The target was the DUF3168 domain-containing protein of Actinomyces sp.

Target sequence: MNAITQTRKLVQSRLREAELRAVDYEPDRLSTPQVVIGAGSPYLQQGETFSTDTLNLRLVCIAQNGPDYQVQRDIDEMIIKVTDVLAGIPQVQTYQVNAPMTLVAENFTAPAVEITTTITIERT

Starting nanobody binder, numbered sequentially along the chain: QVQLQESGGGLVQAGGSLRLSCVASGRTLSDEDVVWFRQAPGKERKFVAAIIDEVTDYAESVKGRFTISRDNAKNTVHLQMNSLKPEDTAVYYCHSYDDDGDDDYWGKGTQVTVSS

This is the structural model for those sequences.
Amino acid sequence: MNAITQTRKLVQSRLREAELRAVDYEPDRLSTPQVVIGAGSPYLQQGETFSTDTLNLRLVCIAQNGPDYQVQRDIDEMIIKVTDVLAGIPQVQTYQVNAPMTLVAENFTAPAVEITTTITIERT
Amino acid sequence: QVQLQESGGGLVQAGGSLRLSCVASGRTLSDEDVVWFRQAPGKERKFVAAIIDEVTDYAESVKGRFTISRDNAKNTVHLQMNSLKPEDTAVYYCHSYDDDGDDDYWGKGTQVTVSS
């Protein structure tokens, strides 16, 4: 398993250990709440050493639809849970929480927030 | 259609061992991530151990004492619990996601009681 796949799986496993539904692909159907692990931009960058690179991931945290006050609370709870998970991963350099948004897809809309993260990976 | 069932709980003296099993019906667990959680009375449910794509992880409180393993031939995930302490007393749940990631599944739980 290559270093990129290993890192995506690590993030997925740590989210699942925190009782968050986490998937490594965009689902056809929406189970809410959940976190979709996607590629960041840029996806892979050369690291500071020959043996490391920097992987950027985009975590789309999707909440359940509901009244505005409940959605705001649920989004904030997801933010805290996800950022706590990322803070516990030693390879994570940084993360950023973007403004909450409405995710619009062909067959659904849902409240969401994007969290981007930068992770050091080892090349062997 | 898909059902998870835990087994192997019971009463054991401190220092003893138990082996929990999580079995799925209606699908295989070989493609699934499985996480064990536990919940003591009046407390929040807490992570115990995970096996995700053959990679294992453990809560700090159980490292070195508990071992999670997968038996694909029997479609079973095991949690071997050694050197049990009274603090390990809880209902233990296994949890998995389906192949598509559309749903997640919980077992009903198995009671583990460790007496001093």

Every structure and binding outcome described here was computed rather than measured.

## Candidate 1

The binder substitutions valine 55 to isoleucine and aspartate 102 to tyrosine were predicted to be helpful, and both were kept. In CDR3, Tyr102 gave up a salt bridge to target Arg29 and a backbone hydrogen bond to target Arg21, but packed against target Arg29, Leu30 and Ser31. This broader packing may have outweighed the losses. Position 55 made no steady contact in either form.

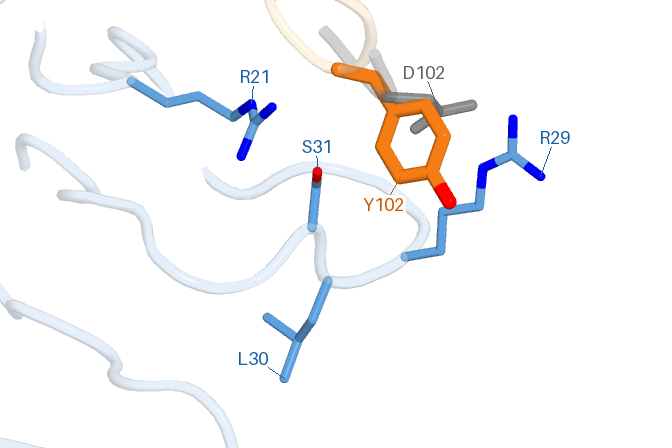
Aspartate 102 (gray) to tyrosine (orange), with target Arg21, Arg29, Leu30 and Ser31 (blue). Throughout, dashed lines are the polar contacts of just the one model drawn; the text follows the consensus of the predictions, so the two can differ.

## Candidate 2

With isoleucine 52 to leucine and tyrosine 102 to asparagine, computed binding went up, giving a new running best. In CDR2, position 52 shifted its packing from target Ser13 to Lys9. The smaller Asn102 still touched target Arg29 and regained the backbone bond to Arg21, while binder Asp103 formed a salt bridge with that same Arg29. Either substitution could have been responsible.

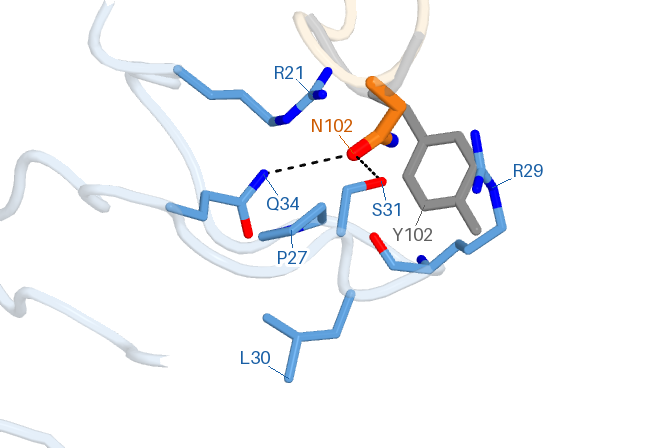
Tyrosine 102 to asparagine, with target Arg21, Arg29, Leu30 and Ser31.

## Candidate 3

Changing tyrosine 97 to histidine and glycine 101 to aspartate was predicted to be harmful, and neither was kept. His97 still lay against target Arg16 but no longer against Arg21, perhaps because its ring was smaller. Asp101 found no lasting partner, and binder Asn102 lost contact with target Arg21 and Arg29.

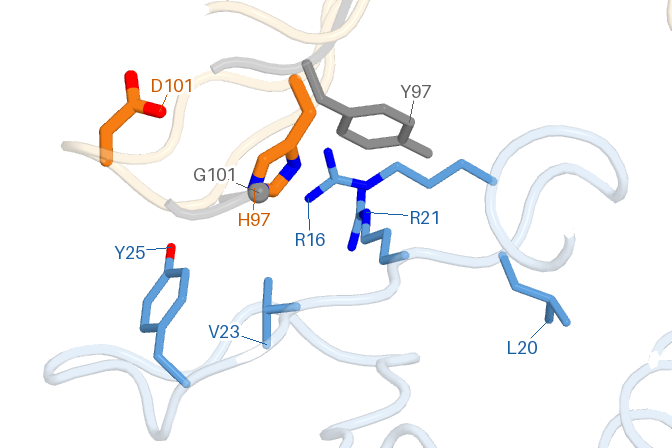
Tyrosine 97 to histidine and glycine 101 to aspartate, with target Arg16, Arg21 and Tyr25.

## Candidate 4

Alanine 50 to serine and glycine 101 to arginine sent computed binding up, and both joined the running best. Ser50, with its added hydroxyl, hydrogen-bonded to target Glu17, while Arg101 bonded to target Arg29 through its own backbone. Binder Tyr97 gained contacts with target Val23 and Gln34, and binder Asp99 a salt bridge with target Arg16, suggesting that CDR3 had resettled.

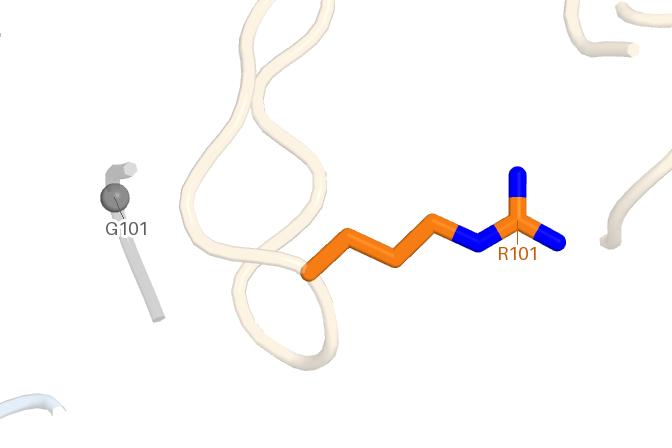
Glycine 101 to arginine, with the old binder laid onto the new pose.

## Candidate 5

Arginine 101 to lysine, together with aspartate 104 to threonine, was predicted to be very harmful, and the pair was dropped. The binder could not be placed reliably, leaving its new contacts unknown. Neutral threonine could not have preserved the salt bridge from Asp104 to target Arg21, one plausible cost.

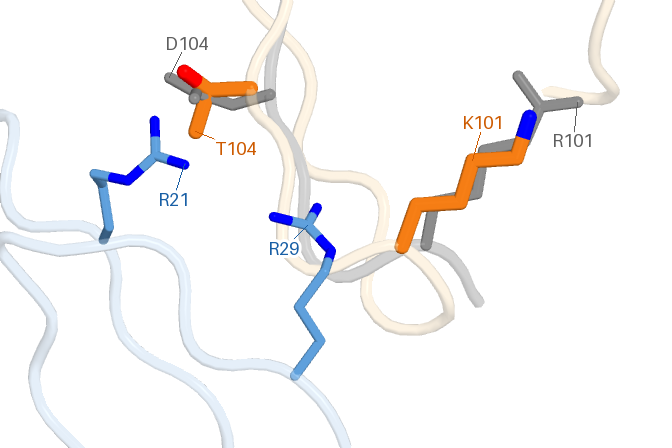
Arginine 101 to lysine and aspartate 104 to threonine, laid onto the earlier pose, with target Arg21 and Arg29.

## Candidate 6

After aspartate 99 to serine and asparagine 102 to tryptophan, computed binding went down sharply, and the running best stood. No dependable complex emerged. Serine lacked the charge that had paired with target Arg16, and tryptophan may have fitted poorly where Asn102 had hydrogen-bonded to target Arg29, Ser31 and Gln34.

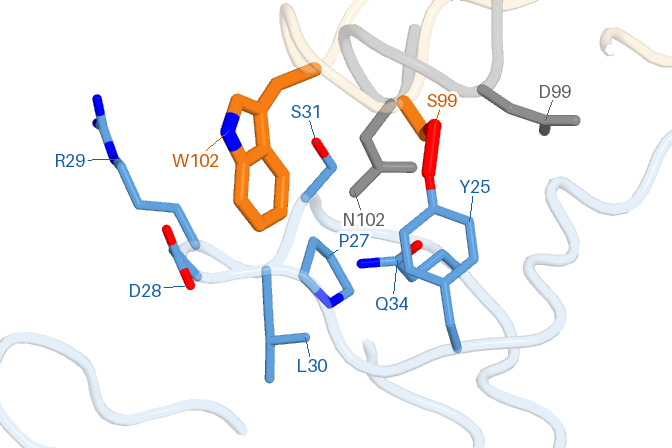
Aspartate 99 to serine and asparagine 102 to tryptophan, with target Tyr25, Arg29, Ser31 and Gln34.

## Candidate 7

Aspartate 33 to threonine and aspartate 103 to alanine were predicted to be harmless, but offered no clear gain and were not kept. Thr33 replaced a salt bridge to target Arg16 with a hydrogen bond. Ala103 forfeited salt bridges to target Arg21 and Arg29, suggesting that these particular charge pairs were dispensable.

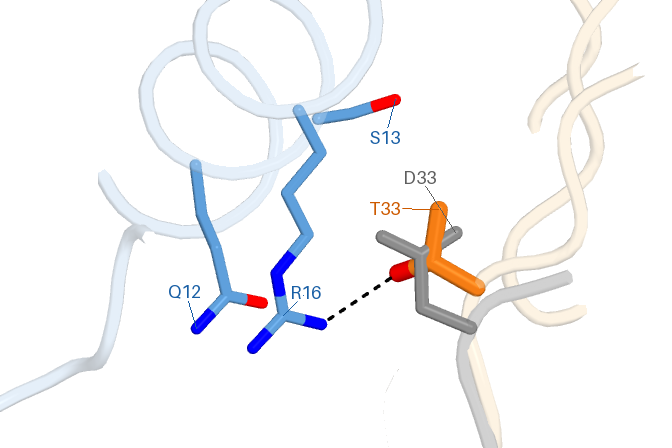
Aspartate 33 to threonine, with target Gln12, Ser13 and Arg16.

## Candidate 8

On changing tyrosine 97 to methionine and aspartate 104 to glutamate, computed binding went down, and both were discarded. Glu104 preserved the salt bridge to target Arg21. Met97 packed against target Arg16 and Arg21 but lost the packing with Val23 and the hydrogen bond to Gln34, so tyrosine's ring and hydroxyl may have been missed.

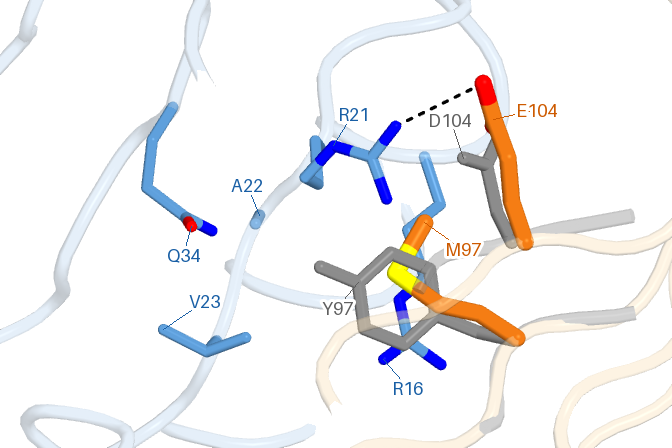
Tyrosine 97 to methionine and aspartate 104 to glutamate, with target Arg16, Arg21, Val23 and Gln34.

## Candidate 9

The combination of aspartate 57 to leucine and aspartate 99 to glutamate was predicted to be strongly harmful and was rejected. It gave no trustworthy binding arrangement. Asp57 had formed a salt bridge with target Arg14 beside Glu17, a charged patch that probably suited a hydrocarbon side chain poorly.

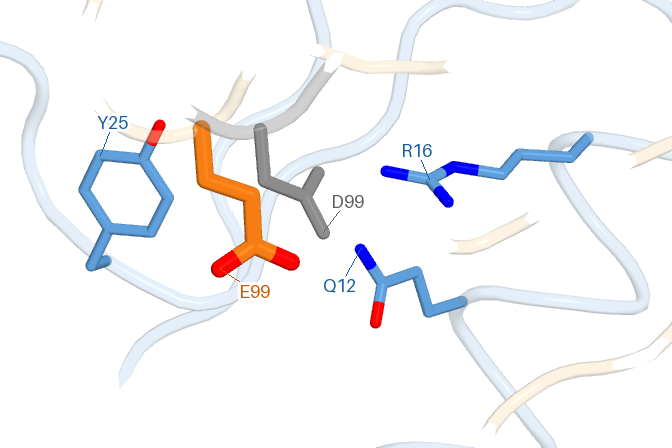
Aspartate 99 to glutamate, with target Gln12, Arg16 and Tyr25.

## Candidate 10

Arginine 101 to tyrosine and asparagine 102 to aspartate drove computed binding far down, and neither was retained. Tyr101 made no steady contact. Asp102 gained a salt bridge to target Arg21 but lost hydrogen bonds to target Gln34 and the Arg29 backbone. Unlike asparagine, aspartate has no side-chain donor for a backbone carbonyl, which may have contributed.

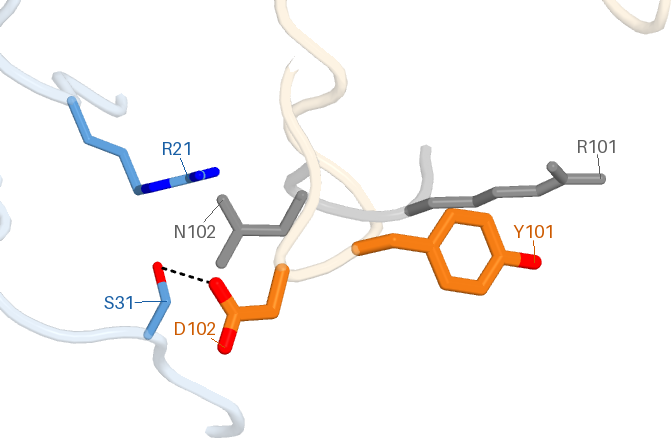
Arginine 101 to tyrosine and asparagine 102 to aspartate, with target Arg21 and Ser31 and the old binder laid onto the new pose.

## Candidate 11

Aspartate 57 to asparagine with aspartate 99 to glutamate was predicted to be harmful, leaving the running best unchanged. Asn57 traded the salt bridge with target Arg14 for a hydrogen bond to Glu17, while Glu99 still paired with target Arg16. Candidate 9 differed only in having Leu57 and fared worse, so the polar amide was better tolerated there.

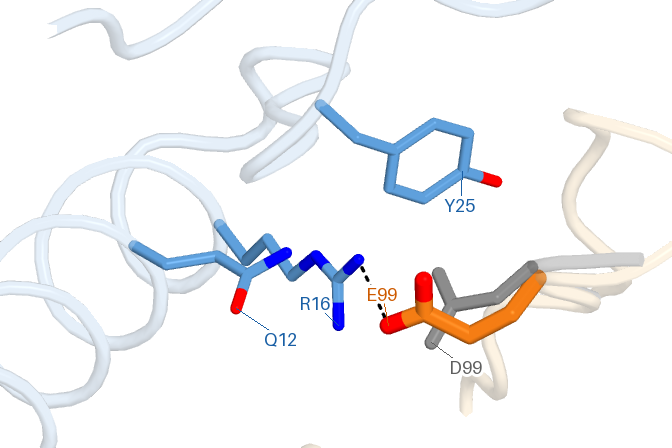
Aspartate 99 to glutamate, beside target Gln12, Arg16 and Tyr25.

## Candidate 12

With arginine 101 to glycine and asparagine 102 to tyrosine, computed binding stayed about level, and the pair was not adopted. Both new residues made backbone hydrogen bonds to target Arg21, and Tyr102 packed along target Arg29, Leu30 and Ser31. These gains apparently helped offset the loss of Asn102's hydrogen bonds and binder Asp99's salt bridge.

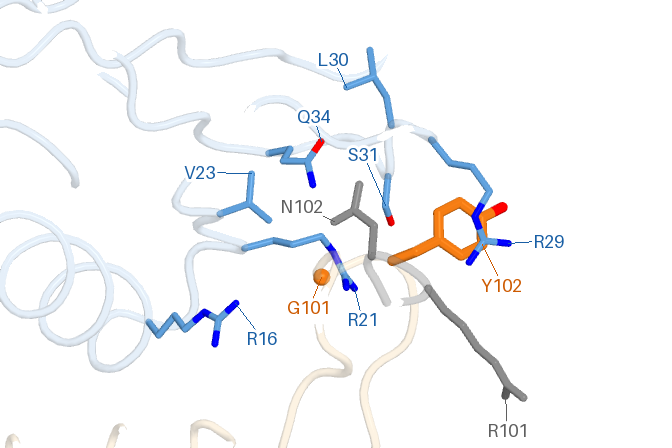
Arginine 101 to glycine and asparagine 102 to tyrosine, with target Arg21, Arg29, Leu30 and Ser31.

## Candidate 13

Serine 30 to glycine and threonine 56 to isoleucine were predicted to be helpful and were carried forward. Neither position touched the target steadily, before or after. Binder Leu52 gained packing against target Ser13, but the contacts offered no direct explanation.

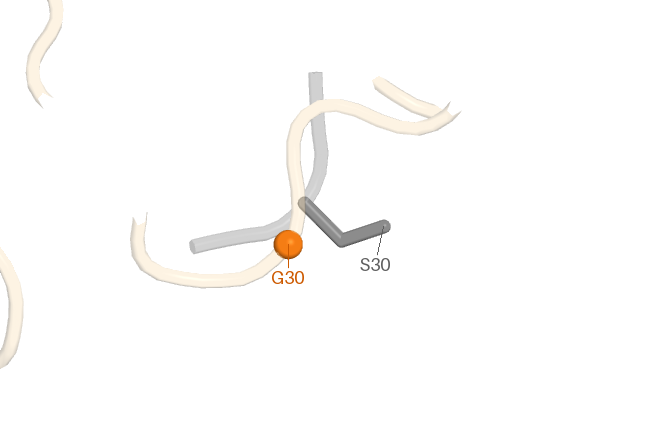
Serine 30 to glycine in the binder.

## Candidate 14

Following leucine 52 to isoleucine and tyrosine 97 to arginine, computed binding went down steeply, and both were set aside. The binder's placement was uncertain. Isoleucine had been accommodated in the starting design, so the likelier cause was a positive charge where Tyr97 had rested against target Arg16 and Arg21.

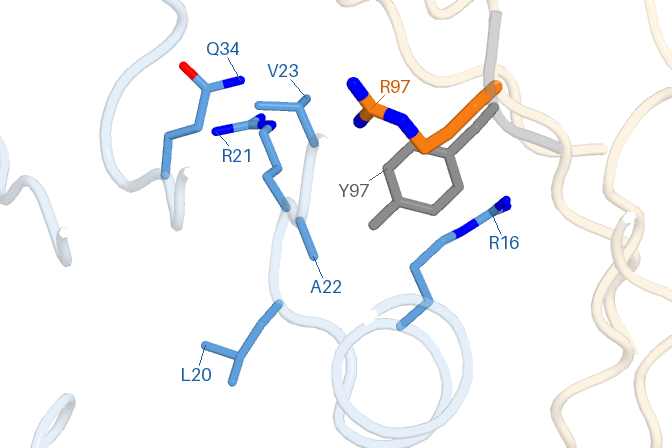
Tyrosine 97 to arginine, with target Arg16, Arg21, Val23 and Gln34.

## Candidate 15

Serine 50 to arginine and isoleucine 55 to aspartate were predicted to be very harmful and were dropped. Without a reliable complex, the reasons were tentative. Arginine may have been too bulky where Ser50 met target Glu17, despite their opposite charges, and aspartate may have disrupted the packing that Ile55 by then made against target Lys9.

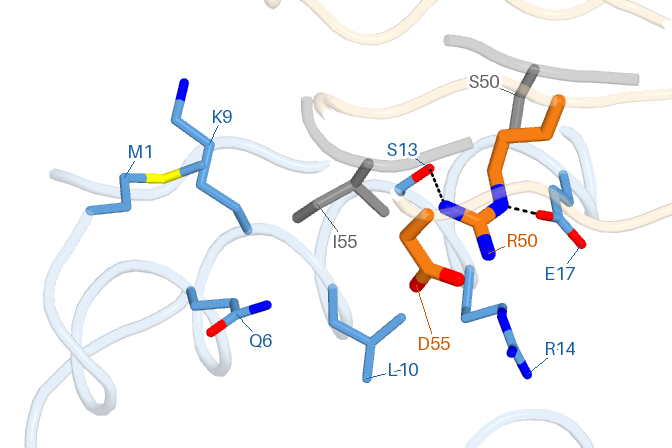
Serine 50 to arginine and isoleucine 55 to aspartate, with target Lys9, Ser13, Arg14 and Glu17.

## Candidate 16

Changing isoleucine 55 to arginine and aspartate 57 to arginine sent computed binding far down, so the running best remained. Arg57 gained a salt bridge to target Glu17 but lay beside target Arg14, probably turning an attraction into a repulsion. Arg55 had no steady partner, and both it and binder Leu52 lost contact with target Lys9.

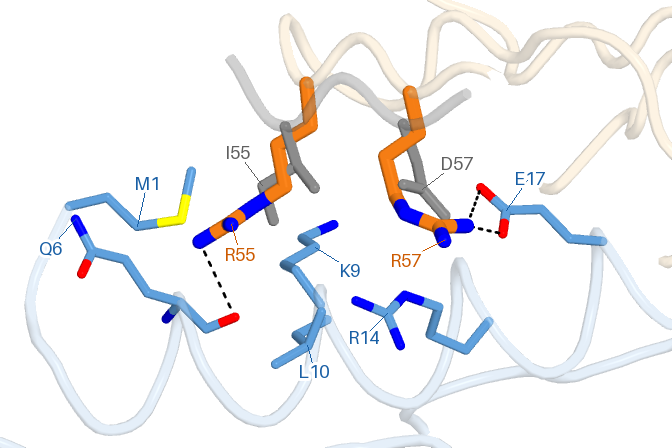
Isoleucine 55 to arginine and aspartate 57 to arginine, with target Lys9, Arg14 and Glu17.

## Candidate 17

Isoleucine 55 to histidine plus asparagine 102 to lysine was predicted to be severely harmful and was not kept. His55 left target Lys9 and only grazed Leu10. Lys102 packed against target Tyr25 but lacked asparagine's hydrogen bonds, and its charge may have been unwelcome near the target's arginines. Binder Asp53 and Asp99 also lost salt bridges.

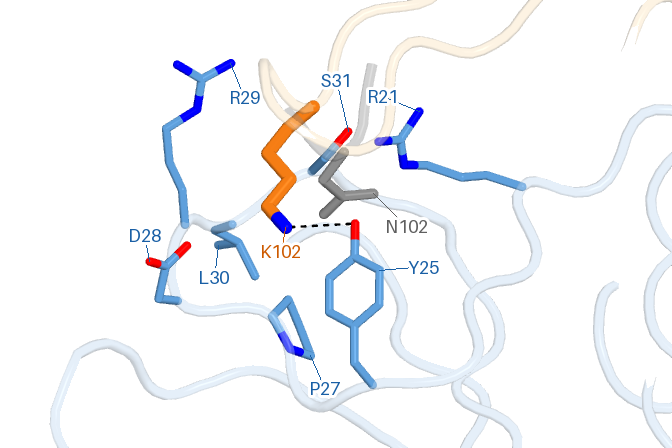
Asparagine 102 to lysine, with target Arg21, Tyr25, Pro27 and Arg29.

## Candidate 18

With serine 50 to glutamate and asparagine 102 to glutamate, computed binding went down greatly, and both were rejected. No convincing placement was found. Glu50 may have repelled target Glu17, while the Glu102 side chain could not have donated a hydrogen bond to the backbone of target Arg29.

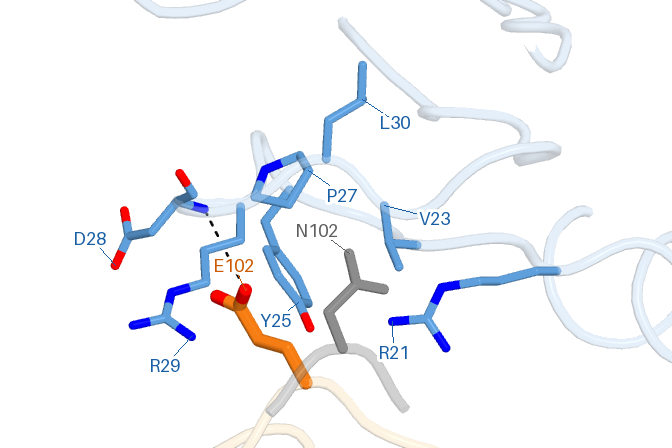
Asparagine 102 to glutamate, with target Arg21, Pro27, Asp28 and Arg29.

## The overall best

Candidate 13 was the overall best, with predicted binding far above the start and a confidently modelled interface. It carried the new residues Gly30, Ser50, Leu52, Ile55, Ile56, Arg101 and Asn102.

Final sequence: QVQLQESGGGLVQAGGSLRLSCVASGRTLGDEDVVWFRQAPGKERKFVASILDEIIDYAESVKGRFTISRDNAKNTVHLQMNSLKPEDTAVYYCHSYDDDRNDDYWGKGTQVTVSS

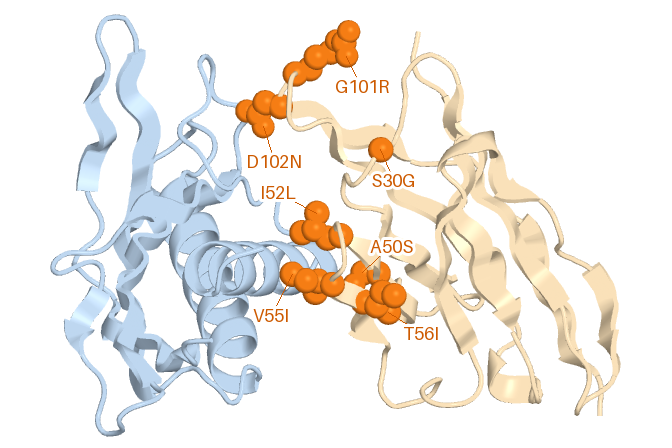
The final complex, with the target pale blue, the binder pale orange and the substituted side chains as orange spheres.

## What the predictions favored

The predictions favored meeting this arginine-rich surface with well-placed acids: binder Asp57 against target Arg14, Asp99 against Arg16 and Asp104 against Arg21. The charges at binder positions 33 and 103 seemed less necessary. In CDR3, they favored Tyr97 packed against target Arg16 and Arg21, and a neutral residue at 102, either hydrogen-bonding asparagine or, alongside Gly101, tyrosine. In CDR2, they favored small, polar Ser50 beside target Glu17, with aliphatic Leu52 and Ile55 against target Lys9. Binder framework residues Phe37, Arg45, Phe47 and Trp106 covered target Glu17 and Glu19 but were never varied.

Candidates fared poorly with large charged residues at binder position 50, charged or polar ones at 55, leucine or arginine at 57, any tested replacement of Tyr97, or a charge or tryptophan at 102. Because substitutions came in pairs, these preferences were largely inferred. A new salt bridge was not enough to raise predicted binding when it came with a like charge nearby or the loss of established hydrogen bonds.